# Shaping an antibody against a Halanaerobium helix-turn-helix protein

The target is a helix-turn-helix domain-containing protein from Halanaerobium, possibly represented here by a single domain. The site spans helical surfaces and a stretch of strands and loops near the C-terminus.

Target: MGLIEKIADDLDKLNKKIDKLAVEKSVAAAESKFKDKEGLKDFEAAEYLGVSKSSILRHKEQLPHAYLGNRLIFPKSALRKWLTEKSIENVDQKVIEKDGYKIRKLD

Starting antibody Fv: VH: QVQLVQSGAEVKKPGSSVKVSCEASGVTFSDSAFSWVRQAPGQGLEWMGGIILLSGTTNYAQKFQGRVTITADGLTSTVYMELSRLRSEDTAVYFCARPITLGGPFPLGMGIWGQGTMVTVSA VL: DIQMTQSPSSLSASVGDRVTITCRASQSISKQLNWYQQKPGKAPSLLIFSVLFMISGVPSRFSGSGSGTDFTLTISSLQPEDFATYYCQQTWDYPWTFGQGTKVEIK

Folding the sequences together gives this model.
Amino acid sequence: MGLIEKIADDLDKLNKKIDKLAVEKSVAAAESKFKDKEGLKDFEAAEYLGVSKSSILRHKEQLPHAYLGNRLIFPKSALRKWLTEKSIENVDQKVIEKDGYKIRKLD
Amino acid sequence: QVQLVQSGAEVKKPGSSVKVSCEASGVTFSDSAFSWVRQAPGQGLEWMGGIILLSGTTNYAQKFQGRVTITADGLTSTVYMELSRLRSEDTAVYFCARPITLGGPFPLGMGIWGQGTMVTVSA
Amino acid sequence: DIQMTQSPSSLSASVGDRVTITCRASQSISKQLNWYQQKPGKAPSLLIFSVLFMISGVPSRFSGSGSGTDFTLTISSLQPEDFATYYCQQTWDYPWTFGQGTKVEIK
Repeated sequence: MGLIEKIADDLDKLNKKIDKLAVEKSVAAAESKFKDKEGLKDFEAAEYLGVSKSSILRHKEQLPHAYLGNRLIFPKSALRKWLTEKSIENVDQKVIEKDGYKIRKLD
Repeated sequence: QVQLVQSGAEVKKPGSSVKVSCEASGVTFSDSAFSWVRQAPGQGLEWMGGIILLSGTTNYAQKFQGRVTITADGLTSTVYMELSRLRSEDTAVYFCARPITLGGPFPLGMGIWGQGTMVTVSA
Repeated sequence: DIQMTQSPSSLSASVGDRVTITCRASQSISKQLNWYQQKPGKAPSLLIFSVLFMISGVPSRFSGSGSGTDFTLTISSLQPEDFATYYCQQTWDYPWTFGQGTKVEIK
């Protein structure tokens, strides 16, 4: 690997780490903002998941939700569990390096 | 290399409080979550509570609610657990641990553990 | 609170034996179940987390399975260094809870 390719590869890895950290901070900020609210409205659930309101409504049947009359409610604790499950399911790497760990996915 | 180094053993009287420290190194502290787990002599592991630093969220086991406080100091990269109104049954080794996260701020398995701090409560 | 029940509480086995430890949750926890090993006088060590991930350096003779309420840790051929106490732990909901432990002893 040449010096220019090494520098470009290092920059790409750093950008991916920044993107992951930004997502983690966004979800953490939403968790703090809604710490006292369990029943989230569609736009609040969108903020919690970091997606658009239209994406929430389009995919509602794949998300934990309930109706109070005609009002659509997303339980925050159920969204947290759902997000955690999807984060686990969507790991496609056989080997992950995180914080000094080497982690192997089974299967 | 990630390490969690805890404060030394303590002997306490019933009714007093103890504050155990856990200093983290080799990791970005503000991205971290931490848990406290205790183990009475000859007994199993008992989760006491945890803190997620990104969100500032704390969670405590109901058994310890009102007696345990978990705090953090980013300047010294140190997490603290304070347990008040000590009783003899609080005699245990107290561990801090750092959970792993994958793609979100929510902690999973506890990958790195401190060495443990023996707290003895006796009259 | 989610109660975690391990079985058996202790067992005696010989080097080379296949060992199976079970863990039952009082409600579904999906795959959010971790396994730890603890030797006397030491902190616990993480073996497997979220059923699917193994820490590098953990021998391949260790495996985990399960989803929902019933989970299994298997050691395919017990080695001298595997005589220890094993704990399951759920991370599905707060408070996090451990099983009572399974002590694996030399027969």

All structures and binding changes described here were computed, and none was checked by experiment. Antibody residues are marked HC (heavy chain) or LC (light chain) and numbered sequentially along each chain; unmarked residues belong to the target.

At the start, CDR-H2 lay against Ala28, and CDR-H3 reached Val27, Arg80, Ile88 and the segment from Lys98 to Tyr101. CDR-L2 formed backbone hydrogen bonds with Lys102, Arg104 and Leu106, while LC Asp93 made salt bridges with Arg80 and Lys81. Each trial was compared with the current lead, initially this design.

## Trial 1: LC F53Y

LC F53Y in CDR-L2 ranked worse. The phenylalanine had packed against Ile88, Val91, Ile96, Ile103 and Lys105. Tyrosine kept these contacts and added a hydrogen bond to the Ile88 backbone, but that bond may not have repaid the cost of removing water from a hydroxyl in such hydrophobic surroundings.

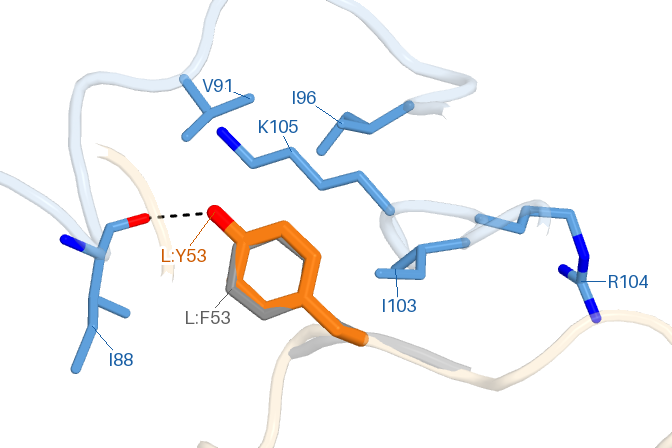
LC F53Y near Ile88, Val91, Ile96 and Ile103, with the old side chain gray, the new one orange and target residues blue. In every panel, a dashed line is a polar contact in that particular model; the discussion ignores those that don't recur across predictions.

## Trial 2: HC S55Y + L102V

Predicted affinity increased with HC S55Y + L102V, and the pair became the current lead. In CDR-H2, serine had reached only Ala28, whereas tyrosine also covered Val27 and Glu31. HC residue 102, in CDR-H3, merely grazed the target before and after. The ring's broader cover of the helix is a plausible explanation, though this trial could not separate the substitutions.

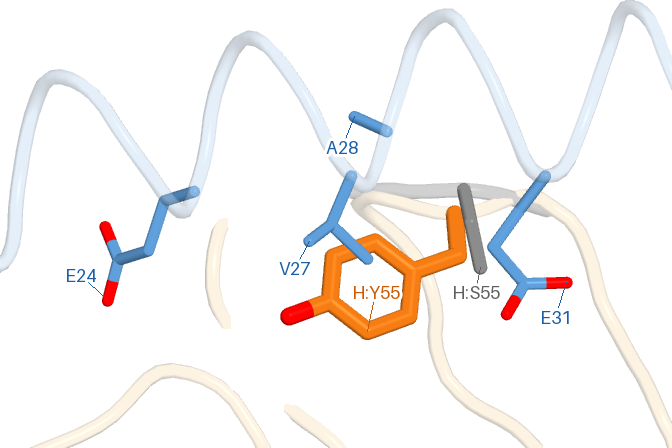
HC S55Y beside Glu24, Val27, Ala28 and Glu31.

## Trial 3: LC F53Y

Tried on the new lead, LC F53Y again ranked lower. The hydrogen bond to the Ile88 backbone returned, and this time the ring lost contact with Val91. Both backgrounds suggested that this patch prefers a nonpolar ring.

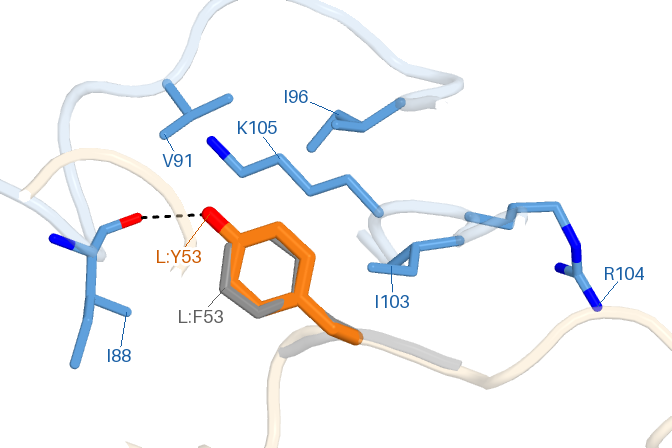
LC F53Y among Ile88, Val91, Ile96, Ile103 and Lys105.

## Trial 4: HC G104P

HC G104P in CDR-H3 decreased predicted affinity. Glycine had only brushed Lys20 and Ser87. Proline packed against Leu83, but neighboring HC Pro105 lost that same contact, and HC Tyr55 lost Val27. Proline restricts the backbone and may have forced a less suitable loop shape.

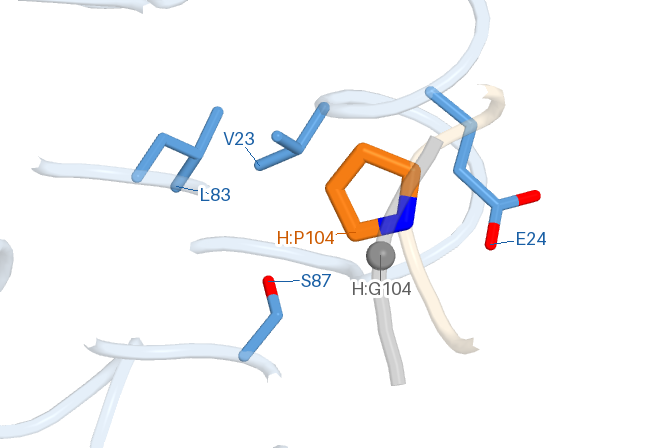
HC G104P with Val23, Glu24, Leu83 and Ser87.

## Trial 5: LC I55D

The variant with LC I55D in CDR-L2 ranked worse. Isoleucine had made marginal contact with Lys102 and Ile103, and aspartate stayed marginal, forming no salt bridge with Lys102 or Arg104. LC Phe53 also lost Ile96. Replacing a hydrophobic side chain with an unpaired charge may have unsettled the loop.

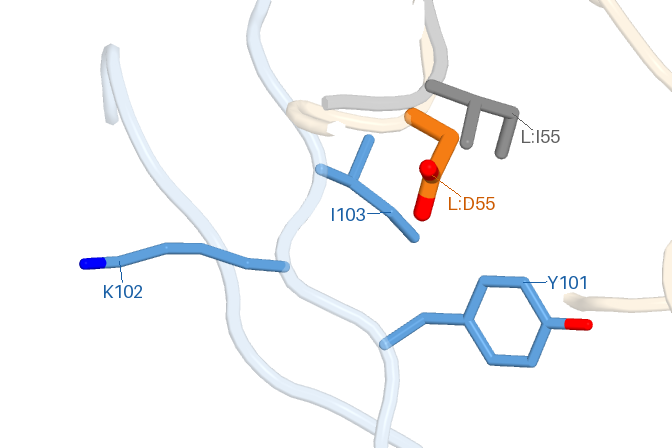
LC I55D near Tyr101, Lys102 and Ile103.

## Trial 6: HC L54K

HC L54K in CDR-H2 ranked higher and was carried forward. Leucine had packed against Glu24 and Ala28, while lysine only skimmed Ala28, so the contacts did not explain the gain. A positive charge near acidic Glu24 may have helped, although no salt bridge appeared at this stage.

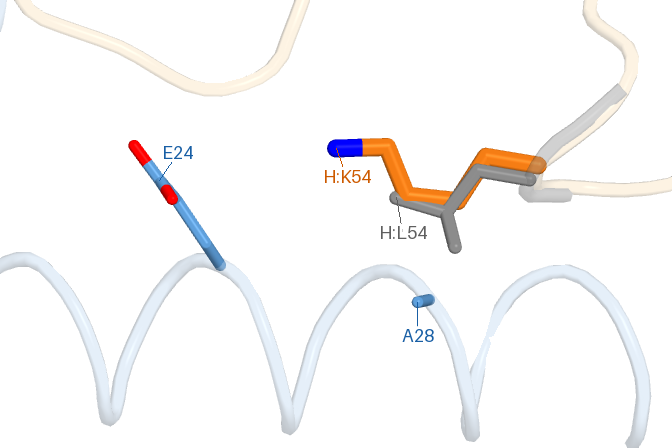
HC L54K beside Glu24 and Ala28.

## Trial 7: HC T57V + LC S56E

Predicted affinity was essentially unchanged by HC T57V + LC S56E, so the lead stayed. HC residue 57, in CDR-H2, remained at the fringe of Glu31. In CDR-L2, glutamate kept serine's packing and backbone hydrogen bond with Lys102 but added no salt bridge. A bond between backbones can survive a change of side chain, as this one did.

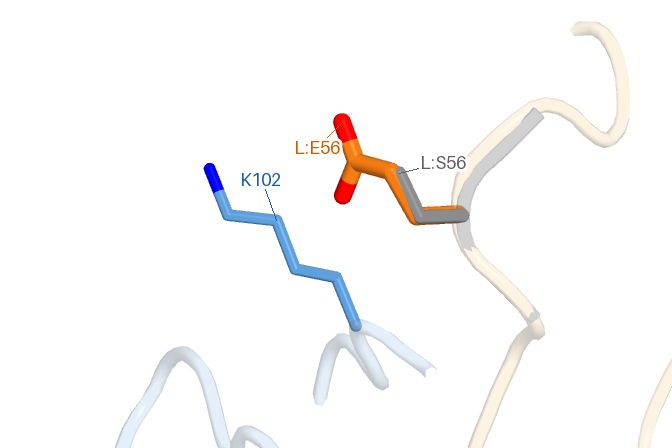
LC S56E next to Lys102.

## Trial 8: HC G103L

With HC G103L in CDR-H3, predicted affinity rose, giving a new lead. Glycine had scarcely reached Ser87 and Val91, whereas leucine packed against Ile96, probably adding useful hydrophobic burial. HC Lys54 and HC Tyr55 both gained contact with Glu24. The gain came despite HC Lys54 approaching the like-charged Lys20, HC Tyr55 losing Glu31, and HC Thr101 losing its hydrogen bond to Lys98.

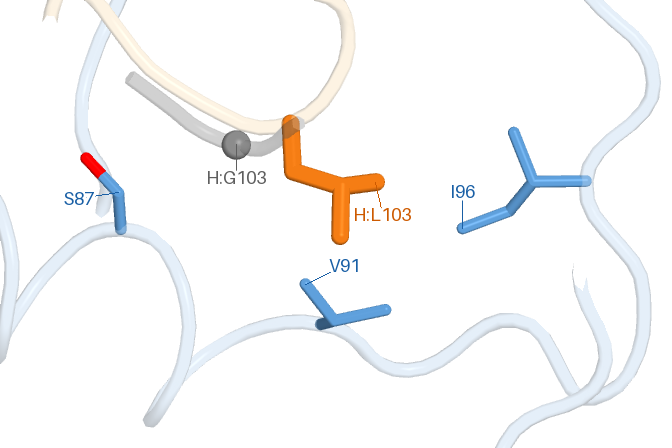
HC G103L with Ser87, Val91 and Ile96.

## Trial 9: HC T57S

HC T57S ranked about level with the lead and was not kept. Threonine now packed against Glu31, while the smaller serine made no stable contact. That contact apparently contributed little.

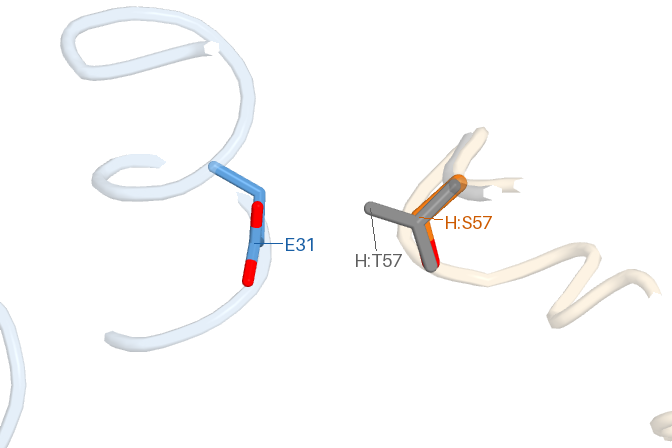
HC T57S near Glu31.

## Trial 10: HC I100L + V102L

The CDR-H3 pair HC I100L + V102L lowered predicted affinity. At HC position 100, leucine retained Tyr101 but lost Ile103. At HC position 102, leucine exchanged valine's contacts with Lys98 and Asp99 for Ile96, while HC Leu103 moved from Ile96 to Val91. The beta-branched originals may hold the loop in a better shape, though either substitution could have caused the drop.

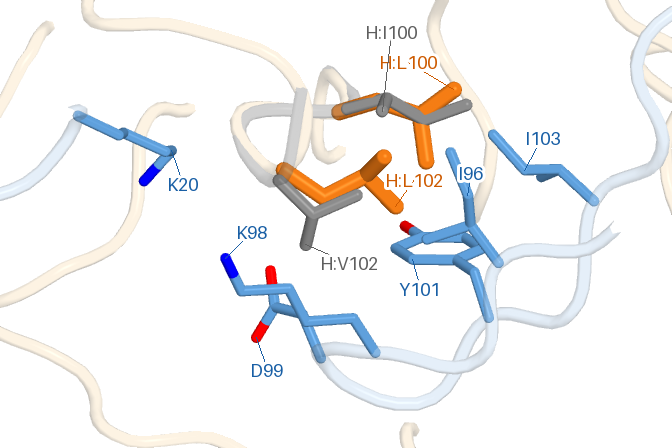
HC I100L + V102L with Ile96, Lys98, Asp99, Tyr101 and Ile103.

## Trial 11: HC G104L + LC S56M

HC G104L + LC S56M ranked far worse. Where glycine had made little contact, leucine packed against Thr84, Ser87 and Ile88. Methionine kept serine's interactions with Lys102 and added Ile103 and Arg104. However, HC Lys54 and HC Tyr55 both lost packing with Glu24. Blame could not be assigned, but together with the proline trial, this suggested that HC position 104 needs glycine's small size or flexibility.

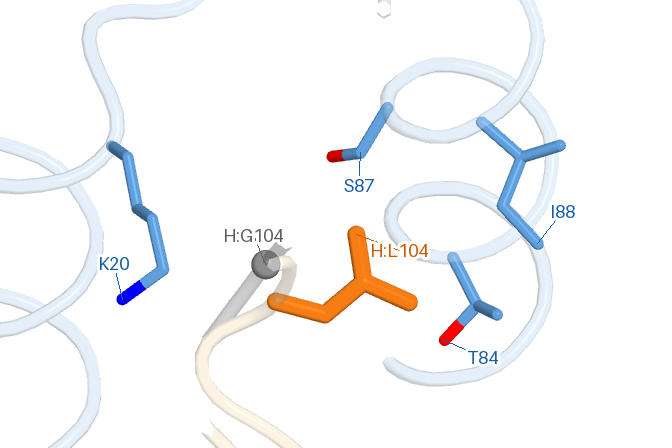
HC G104L beside Lys20, Thr84, Ser87 and Ile88.

## Trial 12: HC Y55K + LC S30R

Predicted affinity fell sharply with HC Y55K + LC S30R. The binding pose shifted, and lysine hydrogen-bonded to the backbone of Tyr48 and Leu49 in place of tyrosine's packing on Glu24, Val27 and Ala28. In CDR-L1, arginine replaced serine's hydrogen bond to Glu85 with a salt bridge, but HC Lys54 lost the salt bridge it had by then formed with Glu24. Removing the ring may have unseated CDR-H2, although the arginine could also have contributed.

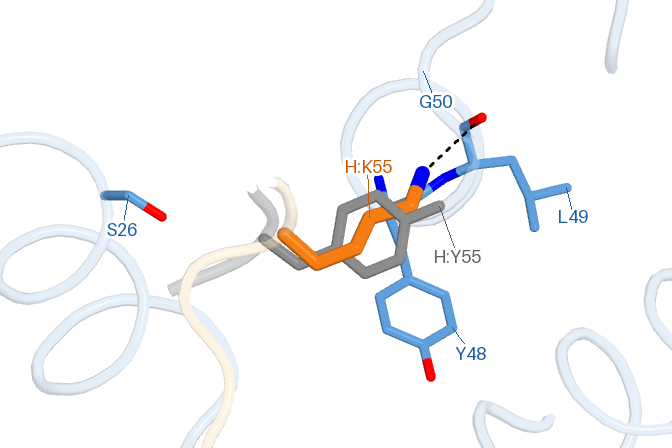
HC Y55K near Tyr48, Leu49 and Gly50, with the old binder laid onto the new pose.

## Trial 13: HC P105L

HC P105L in CDR-H3 ranked much lower. Proline had rested on Val23. Leucine instead packed against Glu24 and Val27, both of which HC Tyr55 lost, and against Ala28. The larger side chain probably competed with the tyrosine for the same surface, and the loop may also have missed proline's rigidity.

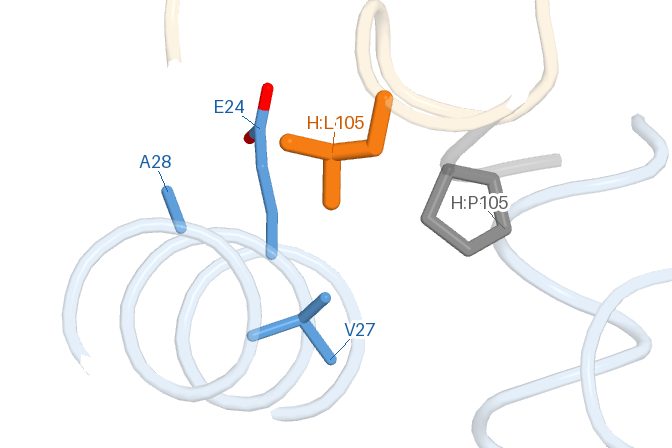
HC P105L with Glu24, Val27 and Ala28, with the old binder laid onto the new pose.

## Trial 14: LC Y94W

LC Y94W in CDR-L3 left predicted affinity about the same and was set aside. Tyrosine had packed against Arg80, which tryptophan only grazed. The bulkier ring found no new surface, and the weakened contact seemed to matter little.

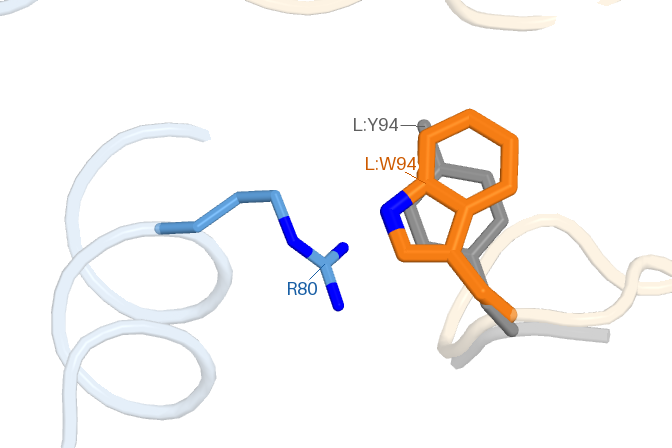
LC Y94W beside Arg80.

## Trial 15: HC Y55T + T57S

A large decrease in predicted affinity followed HC Y55T + T57S. At HC position 55, threonine reached only Ala28, giving up Glu24 and Val27, and serine at HC position 57 again lost Glu31. Because HC T57S alone had been neutral on this lead, losing the tyrosine was the likely cause.

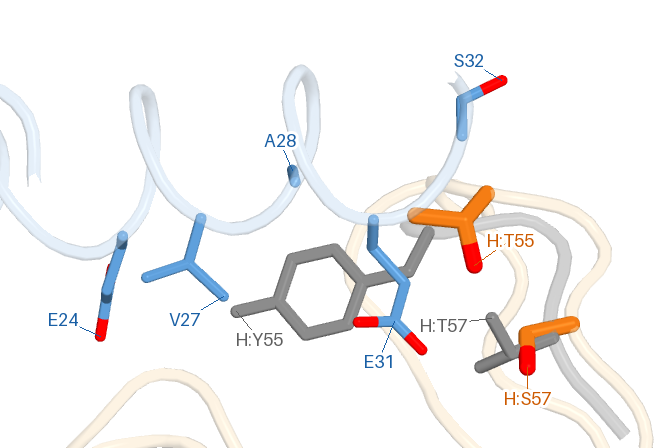
HC Y55T + T57S with Glu24, Val27, Ala28 and Glu31.

## Trial 16: LC F49R + L52A

LC F49R + L52A ranked far below the lead. The framework residue LC Phe49 had packed against Ile103, while LC Leu52 in CDR-L2 had packed against Ile88 and formed a backbone hydrogen bond with Leu106. The variant could not be placed reliably on the target, so its contacts are unknown. Adding a charge and trimming a leucine plausibly removed hydrophobic support, but their separate effects were not tested.

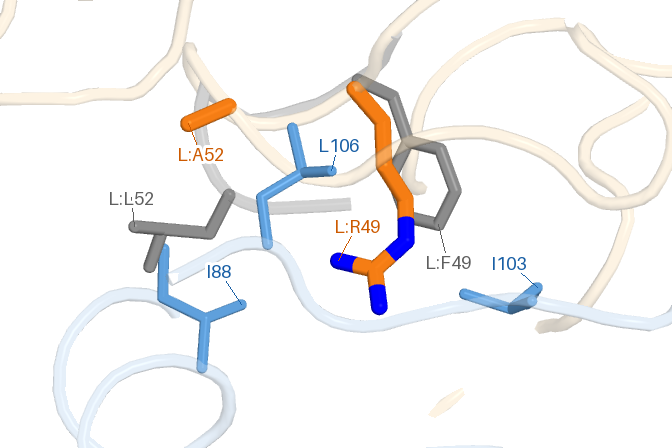
LC F49R + L52A near Ile88, Ile103 and Leu106, with the variant laid onto the earlier design's pose.

## Trial 17: LC Q32R + T91S

The ranking held steady with LC Q32R + T91S, and the lead was retained. In CDR-L1, glutamine had lightly touched Thr84 and Ile88, whereas arginine packed against Ile88 and formed a salt bridge with Glu85. LC residue 91, in CDR-L3, had no stable contact in either form. The salt bridge may have only offset the cost of desolvating its charges.

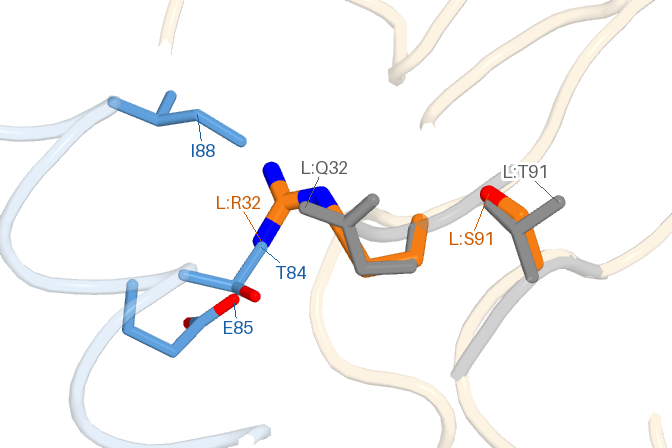
LC Q32R + T91S with Thr84, Glu85 and Ile88.

## The final design

The best design came from trial 8 and carried HC L54K + S55Y + L102V + G103L, with the light chain unchanged. It ranked far better than the start, and its interface was predicted with confidence.

Final Fv: VH: QVQLVQSGAEVKKPGSSVKVSCEASGVTFSDSAFSWVRQAPGQGLEWMGGIILKYGTTNYAQKFQGRVTITADGLTSTVYMELSRLRSEDTAVYFCARPITVLGPFPLGMGIWGQGTMVTVSA VL: DIQMTQSPSSLSASVGDRVTITCRASQSISKQLNWYQQKPGKAPSLLIFSVLFMISGVPSRFSGSGSGTDFTLTISSLQPEDFATYYCQQTWDYPWTFGQGTKVEIK

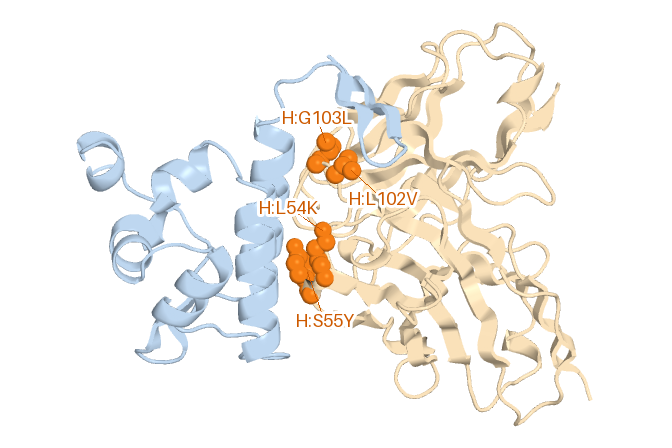
The final complex, with the target pale blue, the binder pale orange and the side chains that differ from the start shown as orange spheres.

## What the predictions favor

On the helix bearing Glu24, Val27 and Ala28, the predictions favor a broad ring at HC position 55, as in tyrosine, beside a lysine at HC position 54 that can pair with Glu24. In CDR-H3, they favor leucine at HC position 103 to reach Ile96, followed by glycine and proline. HC Ile100 and HC Val102 are supported only by paired trials.

The hydrophobic surface around Ile88, Val91 and Ile103 appears to suit the nonpolar LC Phe49, LC Leu52 and LC Phe53, with phenylalanine at LC position 53 the best supported. The CDR-L2 backbone bonds, the hold of HC Phe106 on Val27 and Arg80, and the salt bridges of HC Arg98 with Asp99 and LC Asp93 with Arg80 and Lys81 were present in both the starting and final models, though their contribution was not tested directly.

The predictions argue against a hydroxyl on the LC Phe53 ring, aspartate at LC position 55, replacing HC Tyr55 with a small or charged residue, and added bulk at HC positions 104 and 105. HC position 57 and LC position 94 tolerated conservative changes. Overall, a new contact was a poor guide to predicted affinity when it came at the expense of neighboring ones.